# Antibody variants against a sea star D-dopachrome decarboxylase

The starting design was an antibody Fv seated on a mostly helical surface of D-dopachrome decarboxylase from Asteroidea. Every structure and binding outcome here came from a computer prediction, not a measurement.

Target: MPFCELNTSVPKAKVDESFVKEFSQLVANIVDGPEKGVTIQVNPDQIIIRAGSMEPSAIAEIHGYNPDYFTDVMREKWVVSLTSFLSEKLGITDHGRIIVSFHHKAPTHVGIFGKLVSQMKPK

Starting design: VH: EVQLVQSGAEVKKPGSSVKVSCKASGGTFSKYAISWVRQAPGQGLEWMGVILIFTGFTDYAQKFQGRVTITADESTSTAYMELSSLRSEDTAVYYCARDRDEVFTFGLAYWGQGTLVTVSS VL: NFMLTQPHSVSESPGKTVTISCTRSSGYFIKVFLQWYQQRPGSAPTTVIYRANERPSGVPDRFSGSIDSSSNSASLTISGLKTEDEADYYCQSVRLAHFNLVFGGGTKLTVL

Structure prediction before any mutation:
């Protein structure tokens, strides 16, 4: 179950409901899994300085417990796909202003349905 | 102006290999992704693989895994596709193609002229 | 793994409108990763729509594209058909899990 948090200085008008839905579908495509397992949180209008500049930027944080989503190959695919999508959608043409980071968590450190993932039967 | 110029037509025997070149001009070669696409006579477009020149990363369609090698030479701005263990089914026009912009968008905006490879027994 | 399904052929008279469908069997169309190509006999393909609905310079505005998320379908629409529009048309998406470009089977457009 990937959870993606996007922080961007881009105005809210550029990250409307249509953007969030497409971002959710993008993530489902990247992991080759159902969209119902995807969570997207978008924080527009953020104050971000990068390399001393306030030009538009974005920081995407990818969280989850499934190790298959965080292999070396998968991290490359996340970075290329997200950078291309965010650059086109947010108008951030300098790819150095789009940062993607990965936060792989143990099943003992994620809860859903009122239970730890480690307490649930494997699917 | 973006141009992709491919090597000339080739006639090959089954079991041999072919190496098709694709020389790019316009823009900065190392910033782009180059895909190879083939088209058998009367058939549709079939993606073979890609090289992300800026990282050297390659990926291939499962059908060609183990038979295709895609490389690039930055000093000559040339990409190459080598297909080994040729069969008559490999008779096709082979295209190289590049993204529209320096942003990698998985789109093929500029196409080479195509290289006919004929595999005859 | 997914497939892109297009009708094998479509035909329509000059001046009329045609729509060519492209249905993705699983996963979702992402607008920025959806292209349409035109290929005339003996020629390399050329792009007529990129990012689902944008036209490259030189492509007439009678070419348009759309996505219908409810049917997981993309469409290329050509209005005011001309005989020069007679060609094969391919949709293209991407299998992001593998960086694989995926083409539809192609649609032969005949202008009668």
């Amino acid at each position: 179950m990937p959870f993606c948090e996007l922080n961007t200085s881009v105005p809210k008008a550029k990250v409307d409901e249509s953007f969030v839905k497409e971002f959710s579908q993008l993530v489902a495509n990247i992991v080759d899994g159902p969209e119902k397992g995807v969570t997207i949180q978008v924080n527009p209008d953020q104050i971000i300085i990068r390399a001393g500049s306030m030009e538009p930027s974005a920081i995407a944080e990818i969280h989850g417990y499934n190790p298959d989503y965080f292999t070396d190959v998968m991290r490359e695919k996340w970075v290329v796909s997200l950078t291309s999508f965010l650059s086109e959608k947010l108008g951030i043409t300098d790819h150095g202003r789009i940062i993607v980071s990965f936060h792989h968590k143990a099943p003992t450190h994620v809860g859903i349905f009122g239970k730890l993932v480690s307490q649930m039967k494997p699917k | 102006e973006v141009q992709l110029v491919q090597s000339g037509a080739e006639v090959k025997k089954p079991g041999s290999s072919v190496k098709v070149s694709c020389k790019a001009s316009g823009g900065t070669f190392s910033k782009y992704a180059i895909s190879w696409v083939r088209q058998a006579p009367g058939q549709g477009l079939e993606w073979m693989g890609v090289i992300l020149i800026f990282t050297g990363f390659t990926d291939y369609a499962q059908k060609f895994q183990g038979r295709v090698t895609i490389t690039a030479d930055e000093s000559t701005s040339t990409a190459y596709m080598e297909l080994s263990s040729l069969r008559s089914e490999d008779t096709a026009v082979y295209y190289c193609a590049r993204d529209r912009d320096e942003v990698f968008t998985f789109g093929l905006a500029y196409w080479g002229q195509g290289t006919l490879v004929t595999v005859s027994s | 793994n997914f497939m892109l399904t297009q009708p094998h052929s479509v035909s329509e008279s000059p001046g009329k409108t045609v729509t060519i469908s492209c249905t993705r069997s699983s996963g979702y169309f992402i607008k920025v990763f959806l292209q349409w190509y035109q290929q005339r006999p003996g020629s390399a393909p050329t792009t007529v729509i990129y990012r689902a609905n944008e036209r490259p310079s030189g492509v007439p505005d009678r070419f348009s594209g759309s996505i219908d998320s409810s049917s997981n379908s993309a469409s290329l629409t050509i209005s005011g058909l001309k005989t020069e529009d007679e060609a094969d048309y391919y949709c293209q998406s991407v299998r992001l899990a593998h960086f694989n470009l995926v083409f539809g089977g192609g649609t032969k457009l005949t202008v009668l």

H: and L: mark the binder's heavy and light chains, and target residues carry no prefix. Numbering is sequential along each chain.

CDR-L1 lay across two helices, one bearing Glu22, Leu26 and Asn29, the other Phe85, Glu88 and Lys89. CDR-L2 formed a salt bridge with Glu88, while CDR-L3 reached Asn29, Ile30, Lys77 and Val80. On the heavy side, CDR-H3 met Val80, Ser84 and His95, and CDR-H2 touched Glu76. Each variant was built on and compared with the best design so far, called the parent.

## 1. H:Thr55→Ser

This CDR-H2 threonine had no consistent target contact. With serine, predicted binding ranked alongside the parent's, and threonine stayed. Serine formed a hydrogen bond to Glu76 that apparently added little.

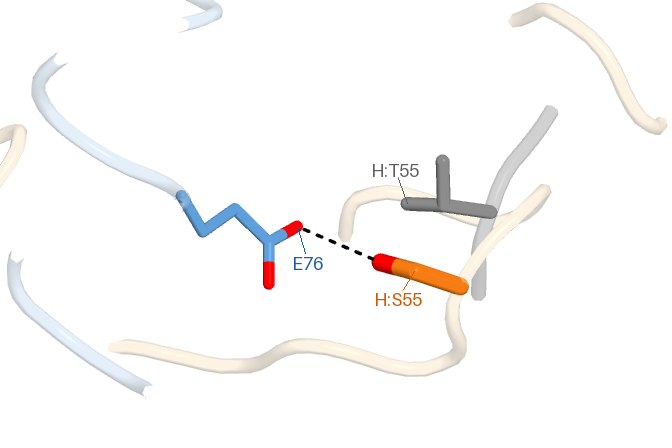
H:Thr55→Ser beside Glu76, with the old side chain gray, the new one orange and the target blue. Each close-up shows one of several predicted models, with close polar atoms joined by dashes; the text goes by what most predictions agree on, which may be fewer bonds.

## 2. L:Gly27→Asn, L:Ile30→Tyr and L:Phe99→Tyr

In CDR-L1, the glycine grazed Asn29 and the isoleucine nestled among Glu22, Gln25, Leu26 and Phe85. The CDR-L3 phenylalanine rested against Lys77 and Val80. The computed outcome was a large loss. No reliable pose emerged; crowding by L:Tyr30 was plausible, but no single change could be blamed.

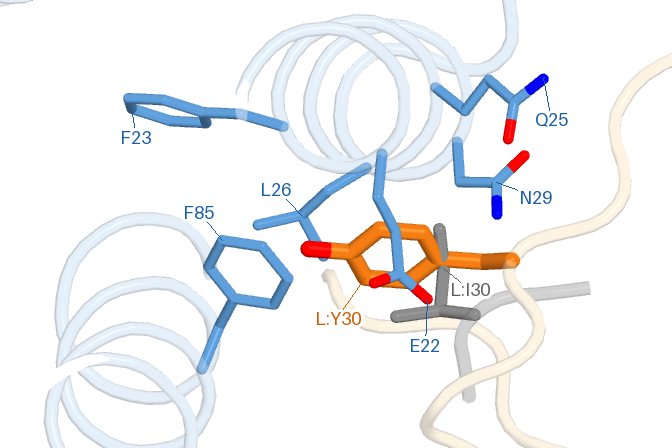
L:Ile30→Tyr laid onto the parent's pose, near Glu22, Gln25, Leu26 and Phe85.

## 3. L:Lys31→Ser

This CDR-L1 lysine lay against Glu22 and made a backbone hydrogen bond to it. The serine variant was predicted to be a far stronger binder and became the parent. Serine kept that bond and added hydrogen bonds to Glu22 and Lys89, while L:Ser69 gained a backbone bond to Lys21. A small hydroxyl probably suited both charged neighbours without putting a positive charge near Lys89.

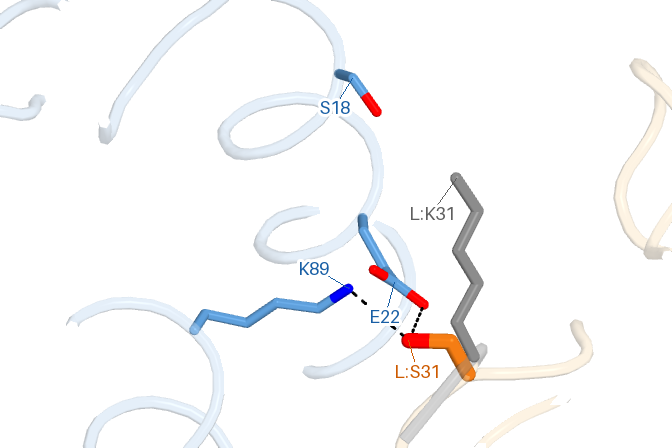
L:Lys31→Ser with Ser18, Glu22 and Lys89.

## 4. L:Ile30→Leu

The isoleucine contacted Glu22, Gln25, Leu26 and Phe85. With leucine, the Fv was expected to bind far worse. Leucine traded Phe85 for Asn29, and bonds from L:Ser69 and L:Ser71 disappeared. Isoleucine's branching probably let it span both helices in a way its isomer could not.

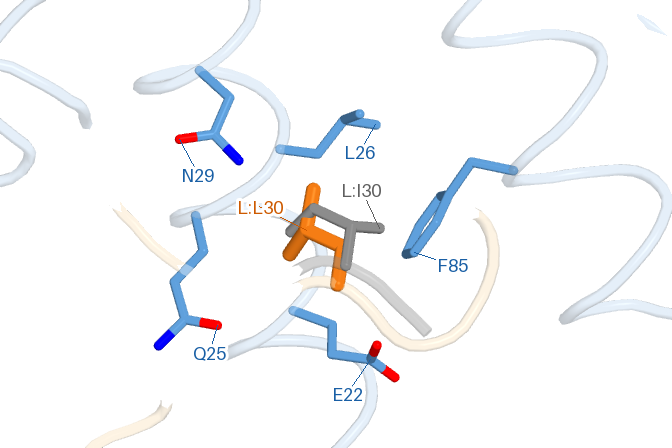
L:Ile30→Leu among Glu22, Gln25, Leu26, Asn29 and Phe85.

## 5. L:Tyr28→Ser

This CDR-L1 tyrosine touched Gln25, hydrogen-bonded to Glu35 and made a backbone bond to Asn29. The variant ranked level with the parent in predicted binding and was not kept. Serine retained Gln25 and Asn29, and L:Arg24 gained a bond to Asn29, perhaps offsetting the loss of Glu35 and of the L:Ser69 and L:Ser71 bonds.

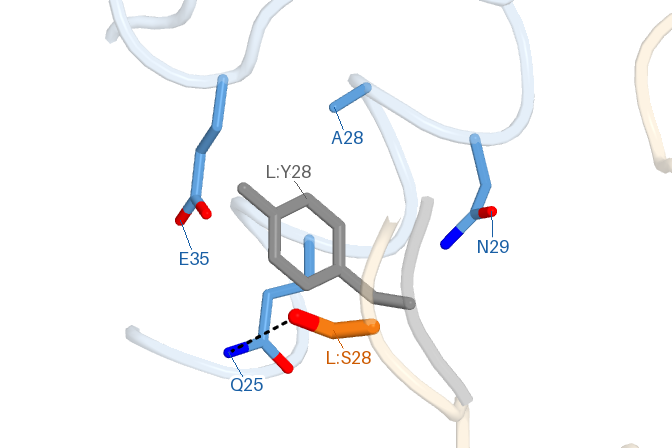
L:Tyr28→Ser near Gln25, Asn29 and Glu35.

## 6. H:Phe57→Leu

This CDR-H2 ring leaned on Glu76. The modelled outcome was a wash, leaving the parent unchanged. Leucine only brushed Glu76, suggesting that the ring had contributed little.

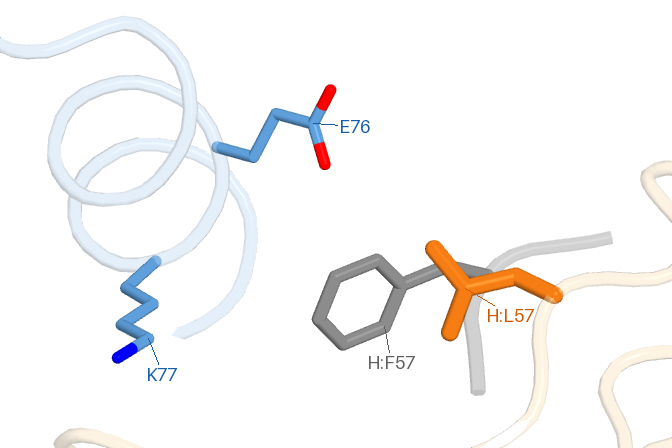
H:Phe57→Leu beside Glu76 and Lys77.

## 7. L:Tyr28→His, L:Phe33→Asn and L:Phe99→Gln

The tyrosine contacted Gln25, Asn29 and Glu35. L:Phe33, also in CDR-L1, covered Leu26, Ser81 and Ser84, and L:Phe99 covered Lys77 and Val80. This variant was predicted to be a far weaker binder. Its pose was uncertain, so contacts offered no explanation, though replacing two hydrophobic rings with amides may have cost packing.

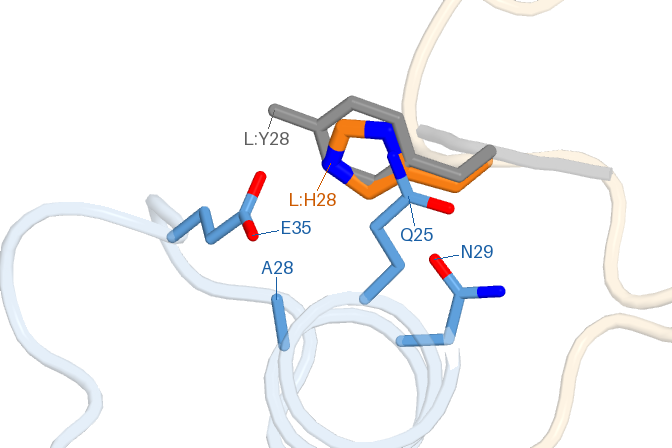
L:Tyr28→His near Gln25, Asn29 and Glu35.

## 8. L:Val32→Tyr

This CDR-L1 valine sat against Phe85, Glu88 and Lys89. With tyrosine, the Fv was expected to bind much worse. It could not be placed with confidence; the ring may have been too bulky for the space.

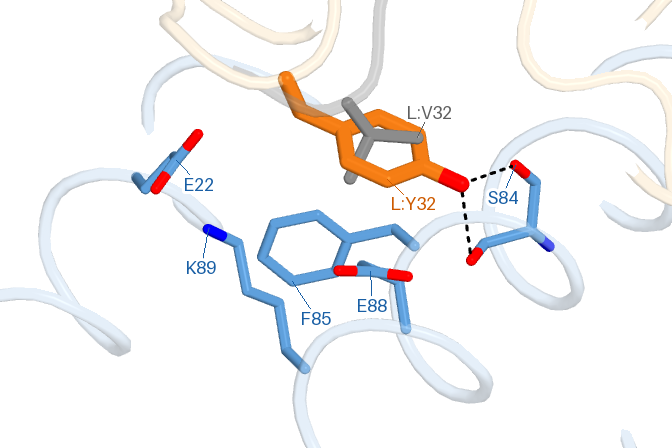
L:Val32→Tyr by Phe85, Glu88 and Lys89.

## 9. H:Phe57→Leu, H:Phe104→Pro and L:Ala97→Lys

In the parent, H:Phe57 touched Glu76, H:Phe104 in CDR-H3 touched His95, and L:Ala97 in CDR-L3 made a backbone bond to Lys77. The combination ranked above the parent in predicted binding, and all three changes were carried forward.

Leucine still met Glu76. Proline lay against Val80 with a backbone bond to Ser84, and neighbouring H:Val103 gained Val80 and Thr83. Lysine kept the Lys77 bond and reached Asp32 and Met74, although CDR-L1 lost some contacts. A stiffer CDR-H3 or a positive charge near Asp32 might have helped, but neither was tested alone.

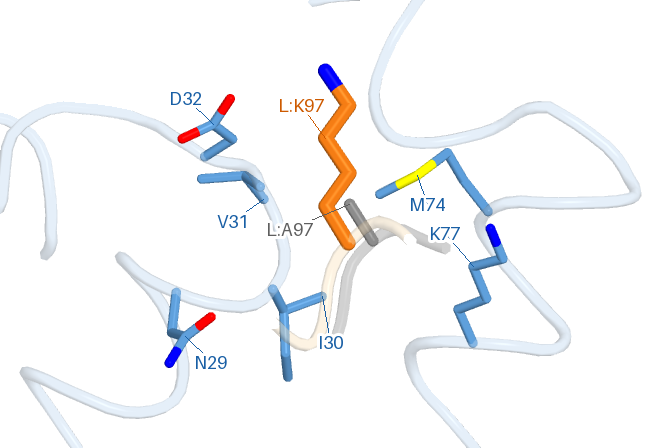
L:Ala97→Lys with Asp32, Met74 and Lys77.

## 10. L:Tyr28→Ser

The tyrosine now engaged only Gln25, through packing and a backbone bond. The computed outcome was a gain, making this the parent. Serine touched Gln25 and restored the backbone bond to Asn29; L:Arg24 also bonded Asn29, while CDR-L3 lost two bonds to it. Unlike in variant 5, tyrosine had no Glu35 contact to surrender, which may explain the difference.

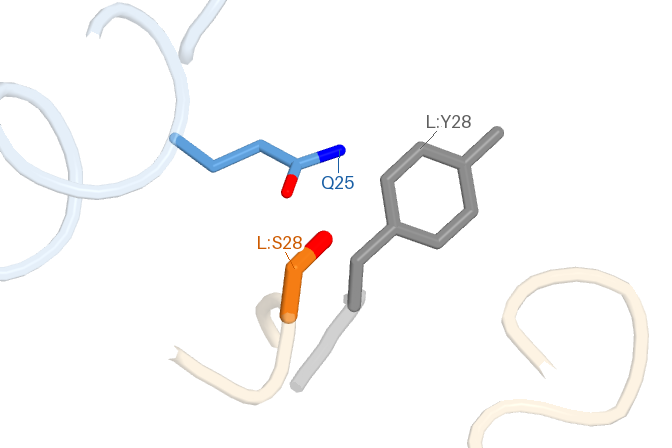
L:Tyr28→Ser beside Gln25.

## 11. L:Ser31→Asn

The serine hydrogen-bonded to Glu22 and Lys89. The asparagine variant was predicted to be a weaker binder. It touched Glu22 and kept the backbone bond but lost both side-chain bonds, suggesting that polarity without the proper geometry was insufficient.

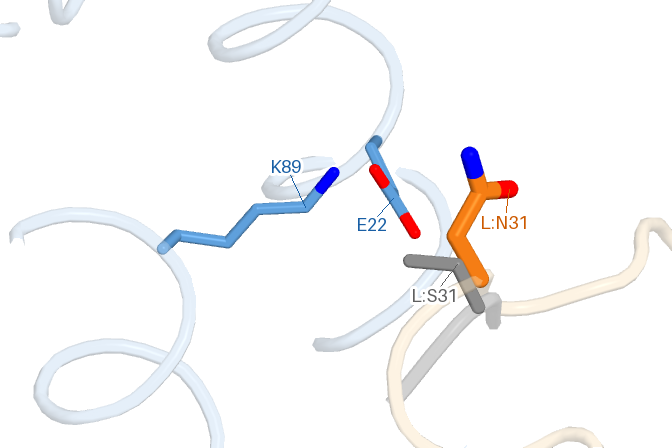
L:Ser31→Asn with Glu22 and Lys89.

## 12. L:Phe99→Glu

The ring rested on Lys77 and Val80. With glutamate, the Fv was expected to bind far worse. Glutamate touched Lys77 without forming a salt bridge and lost Val80. This patch probably needed nonpolar cover despite the lysine's charge.

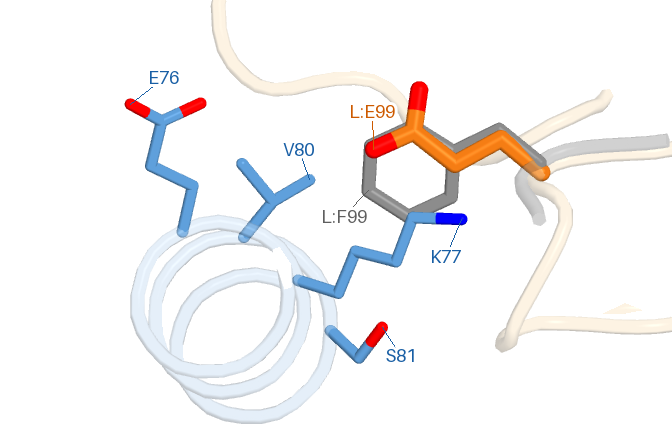
L:Phe99→Glu near Glu76, Lys77 and Val80.

## 13. L:Val32→Ile

The valine contacted Phe85, Glu88 and Lys89. With isoleucine, predicted binding ranked alongside the parent's, so valine stayed. Isoleucine exchanged Lys89 for Ser84, and one extra carbon seemed tolerable where tyrosine had not been.

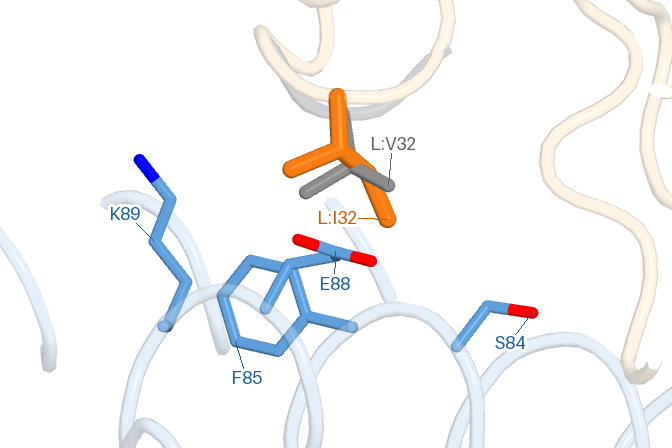
L:Val32→Ile among Ser84, Phe85, Glu88 and Lys89.

## 14. H:Asp101→Tyr, L:Phe33→Thr and L:Arg51→Ile

The CDR-H3 aspartate sat near the like-charged Glu88, with which the CDR-L2 arginine formed a salt bridge. The phenylalanine covered Ser81 and Ser84. The modelled outcome was a large loss. Tyrosine hydrogen-bonded to Glu88 and isoleucine touched it, but threonine held no lasting contact. Losing the salt bridge and ring together probably outweighed any relief of repulsion.

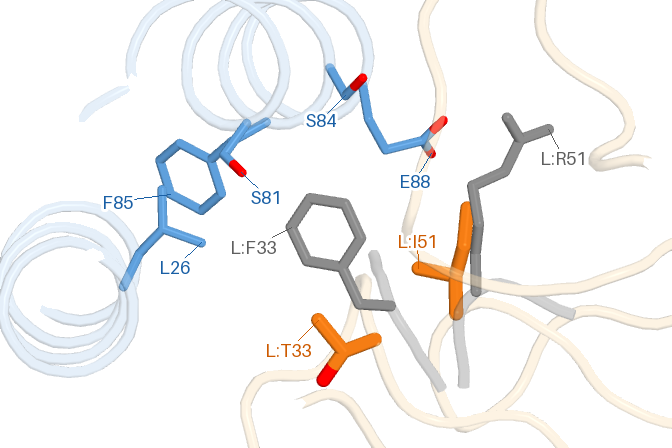
L:Phe33→Thr and L:Arg51→Ile near Ser81, Ser84 and Glu88.

## 15. H:Leu57→Asp, H:Thr105→Tyr and L:Ser31→Lys

The leucine touched Glu76, the CDR-H3 threonine skimmed Ser84 and Glu88, and the serine bonded Glu22 and Lys89. This variant was predicted to be a much weaker binder. Tyrosine found no stable partner, while aspartate approached Glu76 and lysine approached Lys89. Both like-charge pairings may have hurt, and variant 3 supported a cost for the lysine.

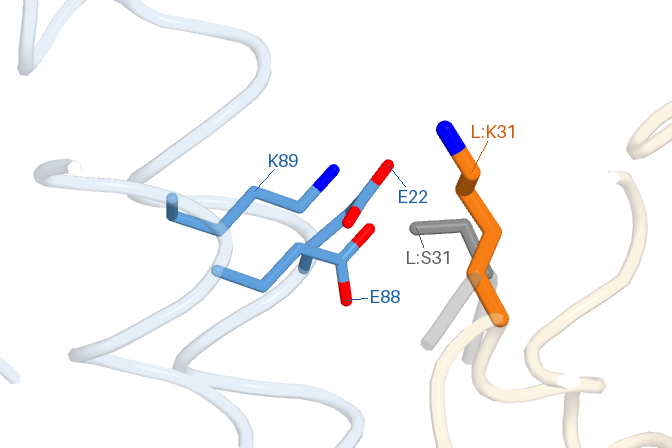
L:Ser31→Lys with Glu22, Glu88 and Lys89.

## 16. L:Leu96→Thr

This CDR-L3 leucine lay against Asn29, Ile30 and Ser81. With threonine, the Fv was expected to bind far worse. Threonine still touched Ile30 and hydrogen-bonded to the backbone of Asn29 and Ile30, but lost Ser81, and CDR-H3 shed contacts too. The new bonds apparently could not replace leucine's nonpolar reach.

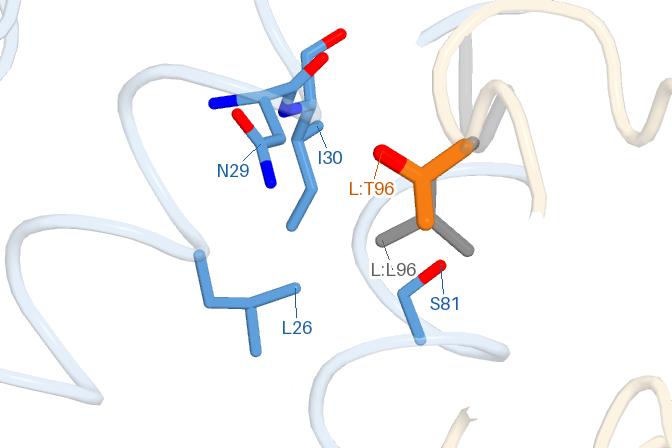
L:Leu96→Thr among Leu26, Asn29, Ile30 and Ser81.

## 17. H:Leu52→Ile

This CDR-H2 leucine scarcely reached Val80. The computed outcome was a wash, and leucine stayed. Isoleucine made no persistent contact, so there was probably little to lose.

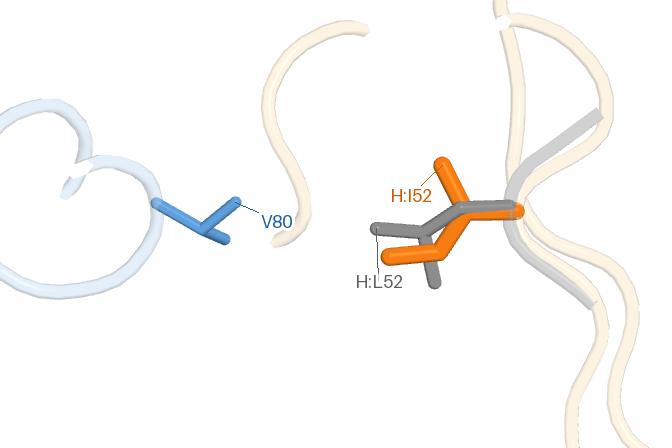
H:Leu52→Ile near Val80.

## The best design

Variant 10 was best overall, with a confidently modelled interface and far better predicted binding than the start. It carried H:Phe57→Leu, H:Phe104→Pro, L:Tyr28→Ser, L:Lys31→Ser and L:Ala97→Lys.

Final design: VH: EVQLVQSGAEVKKPGSSVKVSCKASGGTFSKYAISWVRQAPGQGLEWMGVILIFTGLTDYAQKFQGRVTITADESTSTAYMELSSLRSEDTAVYYCARDRDEVPTFGLAYWGQGTLVTVSS VL: NFMLTQPHSVSESPGKTVTISCTRSSGSFISVFLQWYQQRPGSAPTTVIYRANERPSGVPDRFSGSIDSSSNSASLTISGLKTEDEADYYCQSVRLKHFNLVFGGGTKLTVL

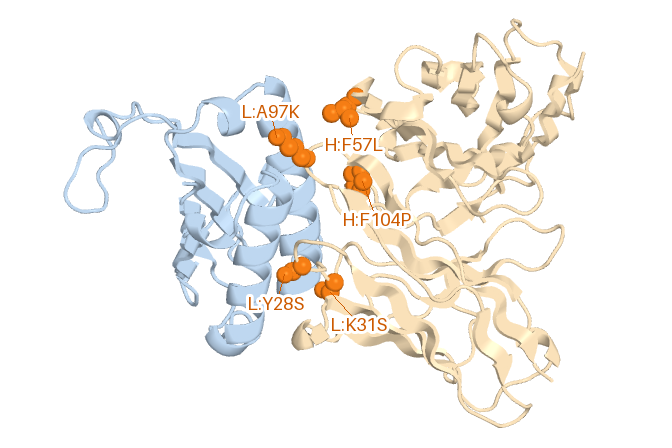
The final complex, with the target pale blue, the binder pale orange and side chains that differ from the start as orange spheres.

## What this target wants

The predictions favored well-fitted hydrophobic side chains on the light chain: L:Ile30 spanning Leu26 and Phe85, valine or isoleucine at L:32 against Phe85, L:Leu96 reaching Ile30 and Ser81, and L:Phe99 over Lys77 and Val80. They favored serine at L:31, bonding to Glu22 and Lys89, and at L:28 in one of two backgrounds. Support for L:Phe33, the L:Arg51 salt bridge, H:Pro104 and L:Lys97 came only from combined changes. CDR-H2 tolerated conservative swaps.

The predictions argued against a large ring at L:32, altered branching at L:30, polar replacements at L:96 or L:99, and positive charge beside Lys89. An added hydrogen bond was generally a poor trade for close nonpolar packing.